The target is a copper(I)-binding protein from Roseobacteraceae, or possibly one domain of it. Its site for the binder is a methionine-rich set of strands and the loops around them.

Target sequence: MRLFQAAAILVAATPALAHDYAVGGITVDHPFVFATPPGAPVAGGYMTITNEGADDVLLSAEIPEEVAGIVQLHEMTNEDGVMRMSEVAGGIELPSGETVTLAQGGLHVMFMNLAGPLEEGAEIPATLTFRDAGRLDVVFDVEARGARDGAGHGGMDHESGTAPASR

The starting design, a 63-residue minibinder: DEDYEYIGYMLKRNPDGSITAIILYMSKDGKVKSTSEPVDPKEYEKYFDEDDEFYEIFPPPRQ

Predicted complex (target, then binder):
């Protein structure tokens, strides 16, 4: 039986407008991931982290293995027109007094070896580990990707040759 | 059968109107690498909303 202090003290009786999460001086806002098309082996998770405490580092994120086999912190960089994605093995630095945004094209959580599609409206429990502030349980909300839901199929008019429409 | 296996790609729309594919690979132990190559904007522009610079990973089925 695993014993861990899951009682990250949820003492703050804050009514949640959204999934606002806090530990020590760190606040995490809006953890989310876009719903994936069928067959997607990976997905990117995003959030905004505000650190009002001392310098800290987001070391890792964990989600259930039955959702994704590997979870890493990644960054995307543009080096003179060459885009590169790599793991941030030392973690994401959270300077005192600053807000760090995990967003497309930059820092993100990468869910890999997905067991199945991530469907809009699902919730993925996760634990974030900060070097100094400790562990924080959050939920990644699976959200629809804008108007481009069918983009993988070319965004075509799906009139499907409508024999019925004329009859 | 290689150390790295294709796992998907992202698209980036550049300010000059070109589109770059960032192709992702992963090893069995979870190491990631990527390559970049230009793609035909006429075939890929449809994946972007008006304001998007990036289209998230959209892997085709593996062969």
């Amino acid at each position: 039986m695993r014993l861990f202090q899951a009682a990250a003290i949820l003492v703050a009786a804050t009514p949640a407008l959204a999934h606002d999460y806090a530990v020590g001086g760190i606040t995490v806002d809006h953890p989310f991931v876009f719903a994936t098309p069928p067959g997607a082996p990976v997905a990117g998770g995003y959030m905004t982290i505000t650190n009002e405490g001392a310098d800290d580092v987001l070391l890792s994120a964990e989600i259930p293995e039955e959702v994704a086999g590997i979870v890493q912190l990644h960054e995307m960089t543009n080096e003179d027109g060459v885009m590169r994605m790599s793991e941030v093995a030392g973690g994401i630095e959270l300077p005192s007094g600053e807000t760090v945004t995990l967003a497309q094209g930059g820092l993100h959580v990468m869910f890999m070896n997905l067991a199945g599609p991530l469907e809009e409206g699902a919730e993925i429990p996760a634990t974030l580990t900060f070097r100094d502030a400790g562990r924080l349980d959050v939920v990644f909300d699976v959200e629809a990707r804008g108007a481009r839901d069918g983009a993988g199929h070319g965004g075509m008019d799906h009139e499907s040759g409508t024999a019925p429409a004329s009859r | 059968d290689e150390d790295y296996e294709y796992i998907g790609y992202m698209l980036k729309r550049n300010p000059d109107g070109s589109i770059t594919a960032i192709i992702l690979y992963m090893s069995k132990d979870g190491k990631v690498k990527s390559t970049s190559e230009p793609v035909d904007p006429k075939e890929y522009e449809k994946y972007f909303d008006e304001d998007d610079e990036f289209y998230e990973i959209f892997p085709p089925p593996r062969q």

All structures and outcomes here come from prediction, and none has been measured. Each variant is built on and compared with the template, the best design so far, and its replacements carry forward only if it becomes the new template.

## K31E

Does reversing a charge on binder strand 3 matter? K31E leaves predicted binding about the same. Lys31 only grazes the target's Gln72 and glutamate finds no steady partner, so this charge seems to count for little.

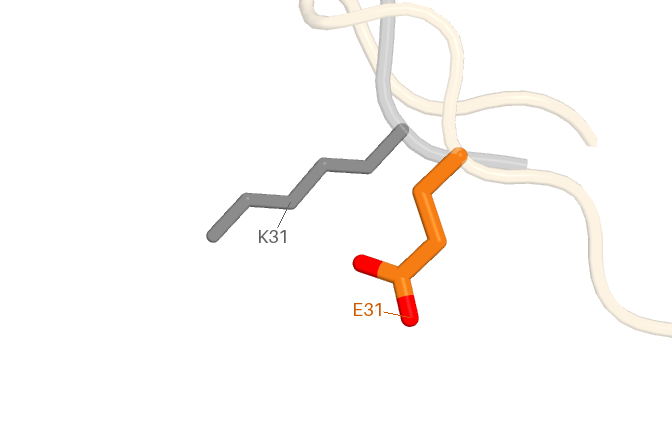
K31E, with no target residue near enough to draw; close-ups show old side chains in gray, new ones in orange and target residues in blue. Dashes in these pictures mark polar contacts in a single prediction; the discussion ignores those that don't recur across predictions.

## G30Q+K46Y

What about adding bulk on strand 3 and a ring on the helix? G30Q+K46Y is computed to be roughly neutral. Gln30 keeps the backbone hydrogen bond to target Gln72 and reaches Ile70, while Tyr46 meets target His158. Extra contacts need not make a better design.

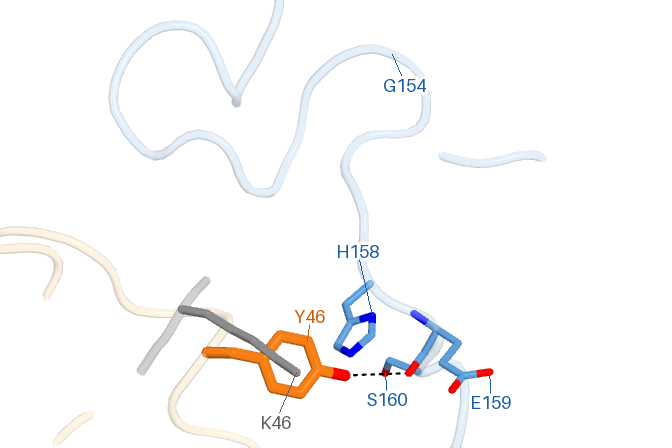
K46Y near target Gly154, His158, Glu159 and Ser160.

## G8M

Is there room for methionine in place of a strand 1 glycine? G8M is predicted to boost binding and becomes the template. Gly8 has no stable contact, whereas Met8 rests against target Val42, plausibly burying more nonpolar surface. The binder also resettles: its Glu56 trades a hydrogen bond with target Tyr46 for one with Gln104, and its Phe58 reaches target Ala40.

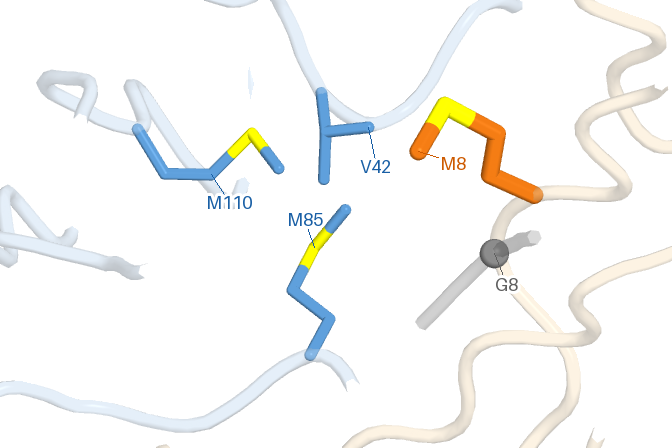
G8M with target Val42, Met85 and Met110.

## I7V

Can the neighboring isoleucine spare a carbon? I7V is a better predicted binder and is carried forward. Both side chains lie against target Pro41 and Val42, so the contacts do not explain the gain. Valine may simply fit more easily.

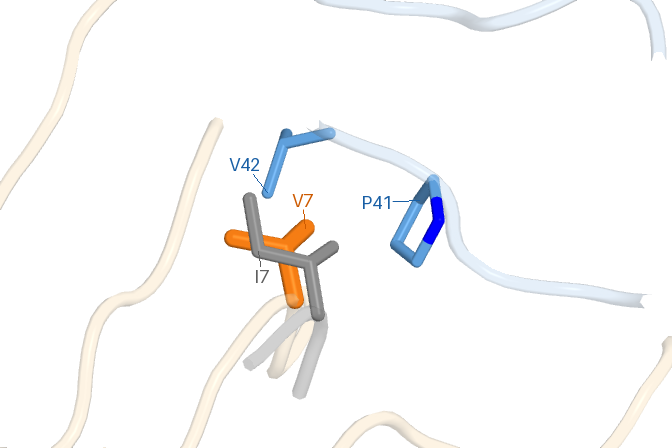
I7V beside target Pro41 and Val42.

## Y55H+F58P

How does strand 4 respond when two aromatic residues change? Y55H+F58P is predicted to destabilize the complex severely. Tyr55 engages target His158 and the Glu159 backbone, and Phe58 covers target Pro37, Ala40, Pro41 and Val42. Neither replacement holds a contact, and proline also lacks a backbone hydrogen-bond donor. Either could be responsible.

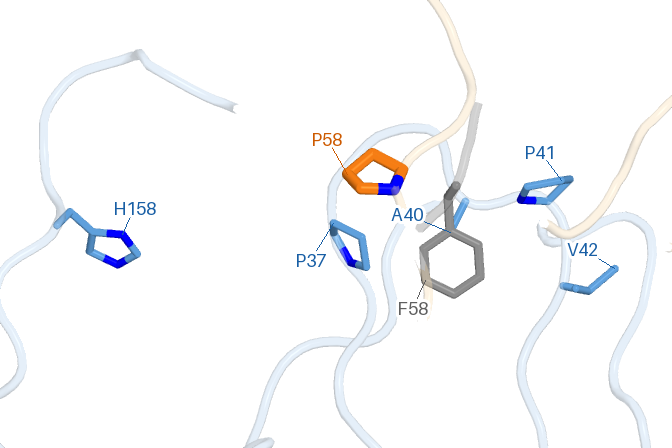
F58P with target Pro37, Ala40, Pro41 and Val42.

## P59S

Could serine stand in for the loop proline after strand 4? P59S is computed to be unfavorable. Pro59 leans on target Pro41, but serine only brushes Gly161 and Ala163. The binder's Val7, Met8 and Phe58 lose contacts too, suggesting that the rigid proline steadies this patch.

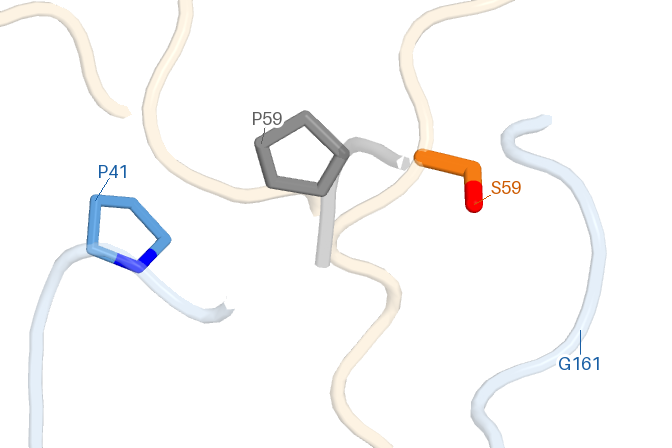
P59S near target Pro41 and Gly161.

## E56Y

What if tyrosine replaces the strand 4 glutamate? E56Y is a far poorer predicted binder. Glu56 hydrogen-bonds to target Gln104 and forms a salt bridge with Arg145. Tyrosine bonds to target Tyr46 and lies against Arg145, but cannot pair with its charge, and the binder moves.

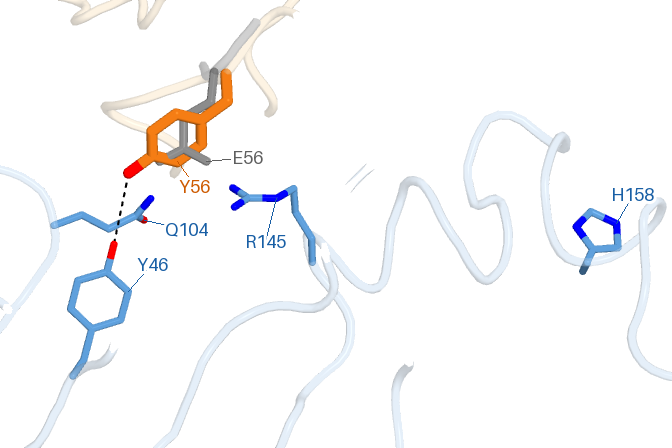
E56Y among target Tyr46, Gln104 and Arg145.

## E56A

And a small side chain in the same place? E56A is predicted to diminish binding. Alanine loses both the hydrogen bond and the salt bridge. Its milder penalty suggests that tyrosine's bulk adds a cost beyond the missing charge.

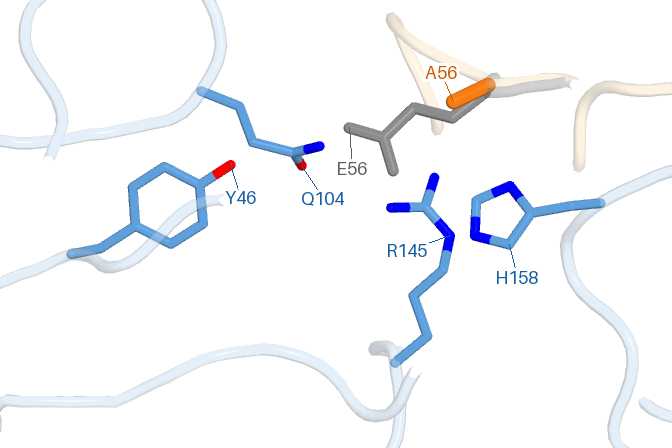
E56A among target Tyr46, Gln104 and Arg145.

## K46R+F58I

How do arginine on the helix and isoleucine on strand 4 fare together? K46R+F58I is computed to be highly unfavorable. Arg46 merely skims target His158, where lysine has no lasting contact. Ile58 hardly reaches the target patch that Phe58 covers, making it the likelier cause, though it is not tested alone.

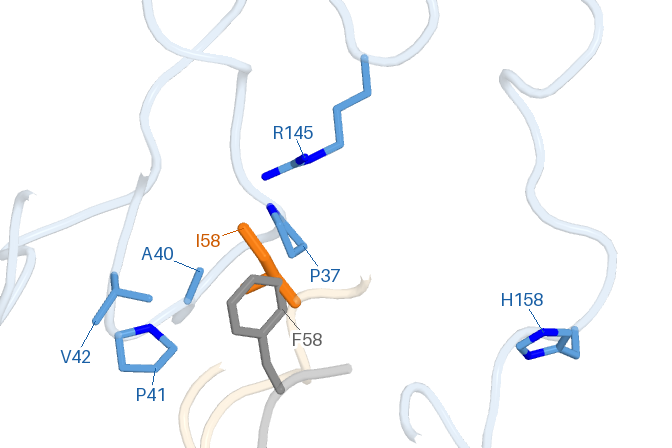
F58I with target Pro37, Ala40, Pro41, Val42 and Arg145.

## L24Y

Would a ring on strand 2 suit the target's methionines? L24Y is predicted to diminish binding sharply. Tyrosine keeps leucine's contact with target Met85 and adds Met110, but the binder shifts and its Val32 leaves target Ser86. The ring may be too large, or its hydroxyl too polar.

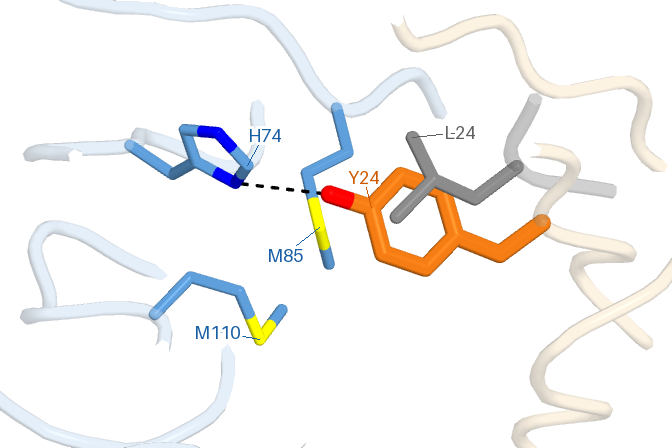
L24Y beside target His74, Met85 and Met110.

## V7F

What does a large side chain do at binder position 7? V7F is a much poorer predicted binder. Like valine, phenylalanine touches target Pro41 and Val42, but Glu56 loses target Gln104 and Pro59 loses target Pro41 as the binder moves. With valine also ahead of isoleucine, space here appears limited.

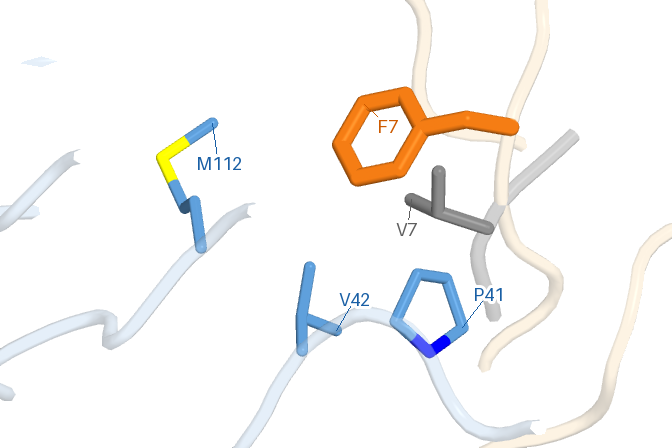
V7F with target Pro41, Val42 and Met112.

## M26I+V32Y

Can strands 2 and 3 take differently shaped side chains? M26I+V32Y is predicted to destabilize the complex greatly. In the template, Met26 meets target Met112, and Val32 meets target His74 and Ser86. The variant cannot be placed reliably, so its contacts offer no explanation.

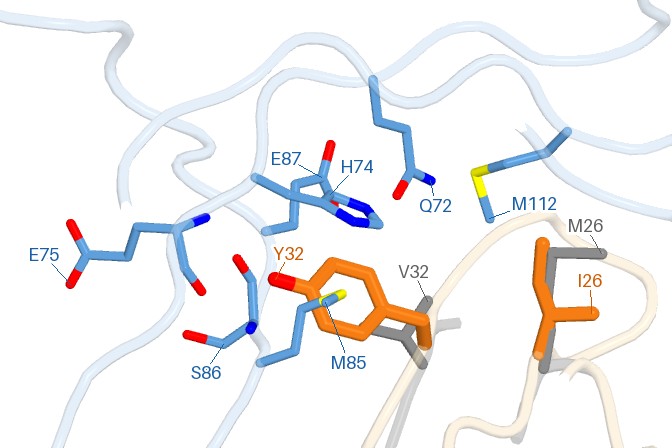
M26I+V32Y laid onto the earlier design's pose, near target His74, Ser86 and Met112.

## L24H+F54L

What follows from histidine on strand 2 and leucine on strand 4? L24H+F54L is computed to be strongly unfavorable. Leu24 normally contacts target Met85, and Phe54 lies over target Gln104 and Gly105. Added polarity or the lost ring could matter, but the variant's position is too uncertain to tell.

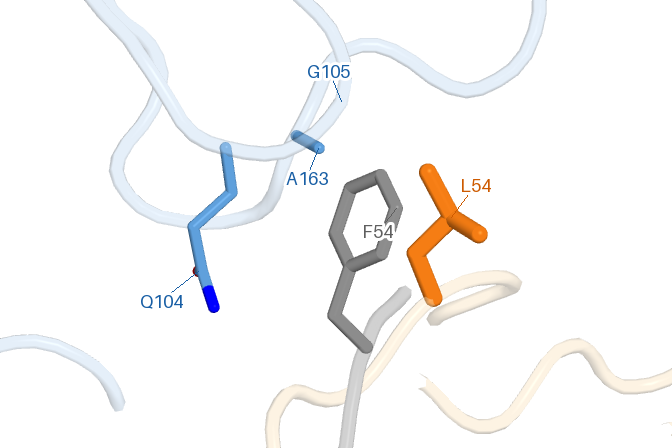
F54L with target Gln104, Gly105 and Ala163.

## I22L+I23T

Does replacing adjacent isoleucines on strand 2 make a difference? I22L+I23T is predicted to stabilize the complex and becomes the template. Leu22 keeps the contact with target Met83 and adds Arg84, while binder Ser36 gains target Val82. Position 23 has no steady contact before or after. Leucine's different branching may explain the gain, but the two replacements are not separated.

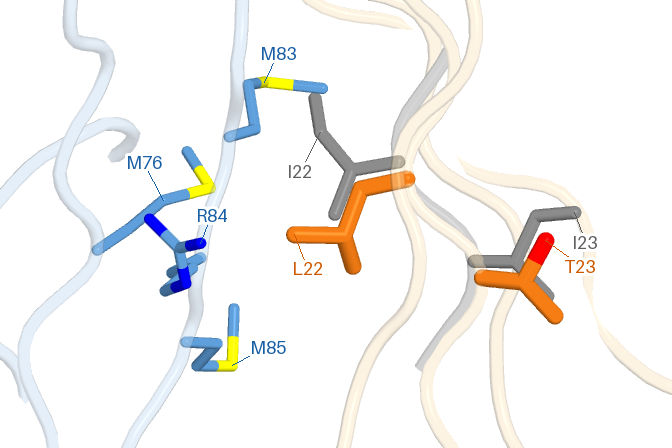
I22L+I23T near target Met76, Met83, Arg84 and Met85.

## Y9I+M26F

Suppose strand 1 loses a ring while strand 2 gains one? Y9I+M26F is a far poorer predicted binder. Ile9 gives up tyrosine's contact with target Pro164, while Phe26 extends beyond target Met112 to Val42 and Met110. The binder's Tyr6 displaces its Val7 at target Pro41 and Val42, a rearrangement that either replacement might cause.

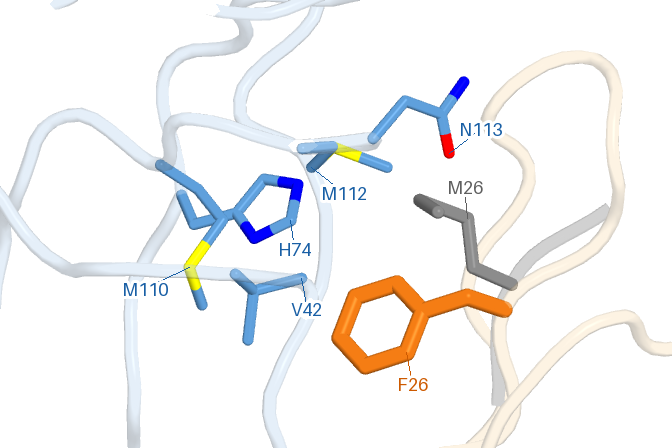
M26F with target Val42, Met110 and Met112.

## P60K

Can another loop proline become lysine? P60K is predicted to diminish binding. Neither residue holds onto the target, yet the binder's Tyr55, Ile57 and Pro59 lose contacts. The effect is probably indirect, perhaps through a looser loop.

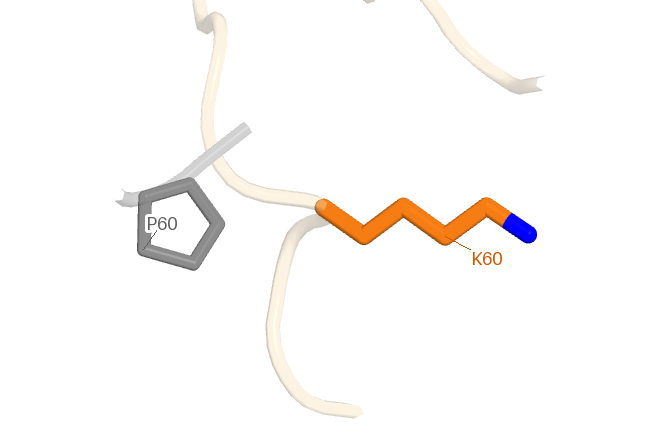
P60K, with the old binder laid onto the new pose and no target residue near enough to draw.

## F58M

Will flexible methionine serve at binder position 58? F58M is computed to be very unfavorable. Like phenylalanine, it contacts target Pro37 and Ala40, but it exchanges Pro41 for Val42, and binder Ile57 leaves target Pro164. Together with the proline and isoleucine variants, this single replacement suggests that a broad, flat ring matters here.

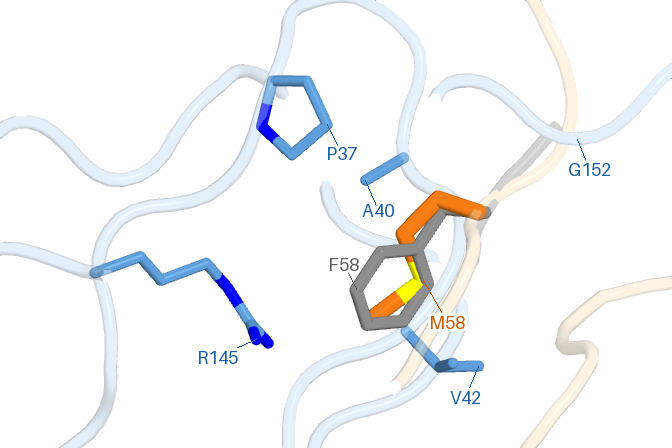
F58M near target Pro37, Ala40 and Val42, with the old binder laid onto the new pose.

## What the predictions favor

The best design carries I7V+G8M+I22L+I23T. It is a far better predicted binder than the start, with a confidently modelled interface.

Its sequence: DEDYEYVMYMLKRNPDGSITALTLYMSKDGKVKSTSEPVDPKEYEKYFDEDDEFYEIFPPPRQ

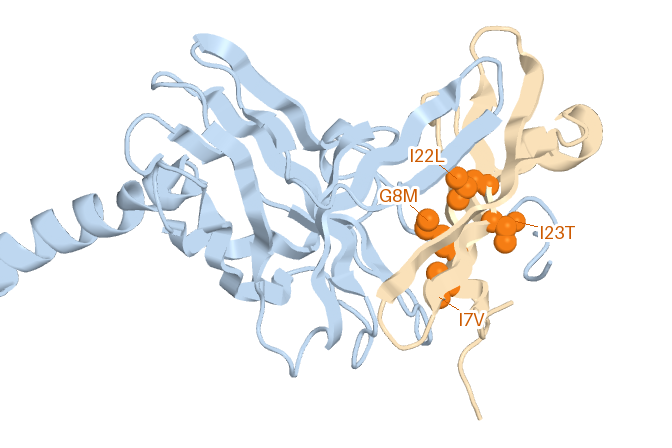
The final complex, with the target pale blue, the binder pale orange and side chains that differ from the start as orange spheres.

The predictions favor moderately sized nonpolar side chains over the target's methionines: binder Met10 on Met76, Leu22 on Met83, Leu24 on Met85 and Met26 on Met112. Alongside, the binder's Val32 contacts target His74, and its Ser34 and Ser36 hydrogen-bond to the target backbone.

Around target Pro37 to Val42, they favor a binder with compact valine at 7, methionine at 8, phenylalanine at 58 and prolines at 59 and 60. The target's Gln104 and Arg145 are best served by a negatively charged glutamate at binder position 56.

They disfavor bulky rings at binder positions 7 and 24, losing the ring at 58 or the charge at 56, and replacing either of those prolines. A side chain that reaches more of this target can still lower predicted binding when contacts elsewhere are lost.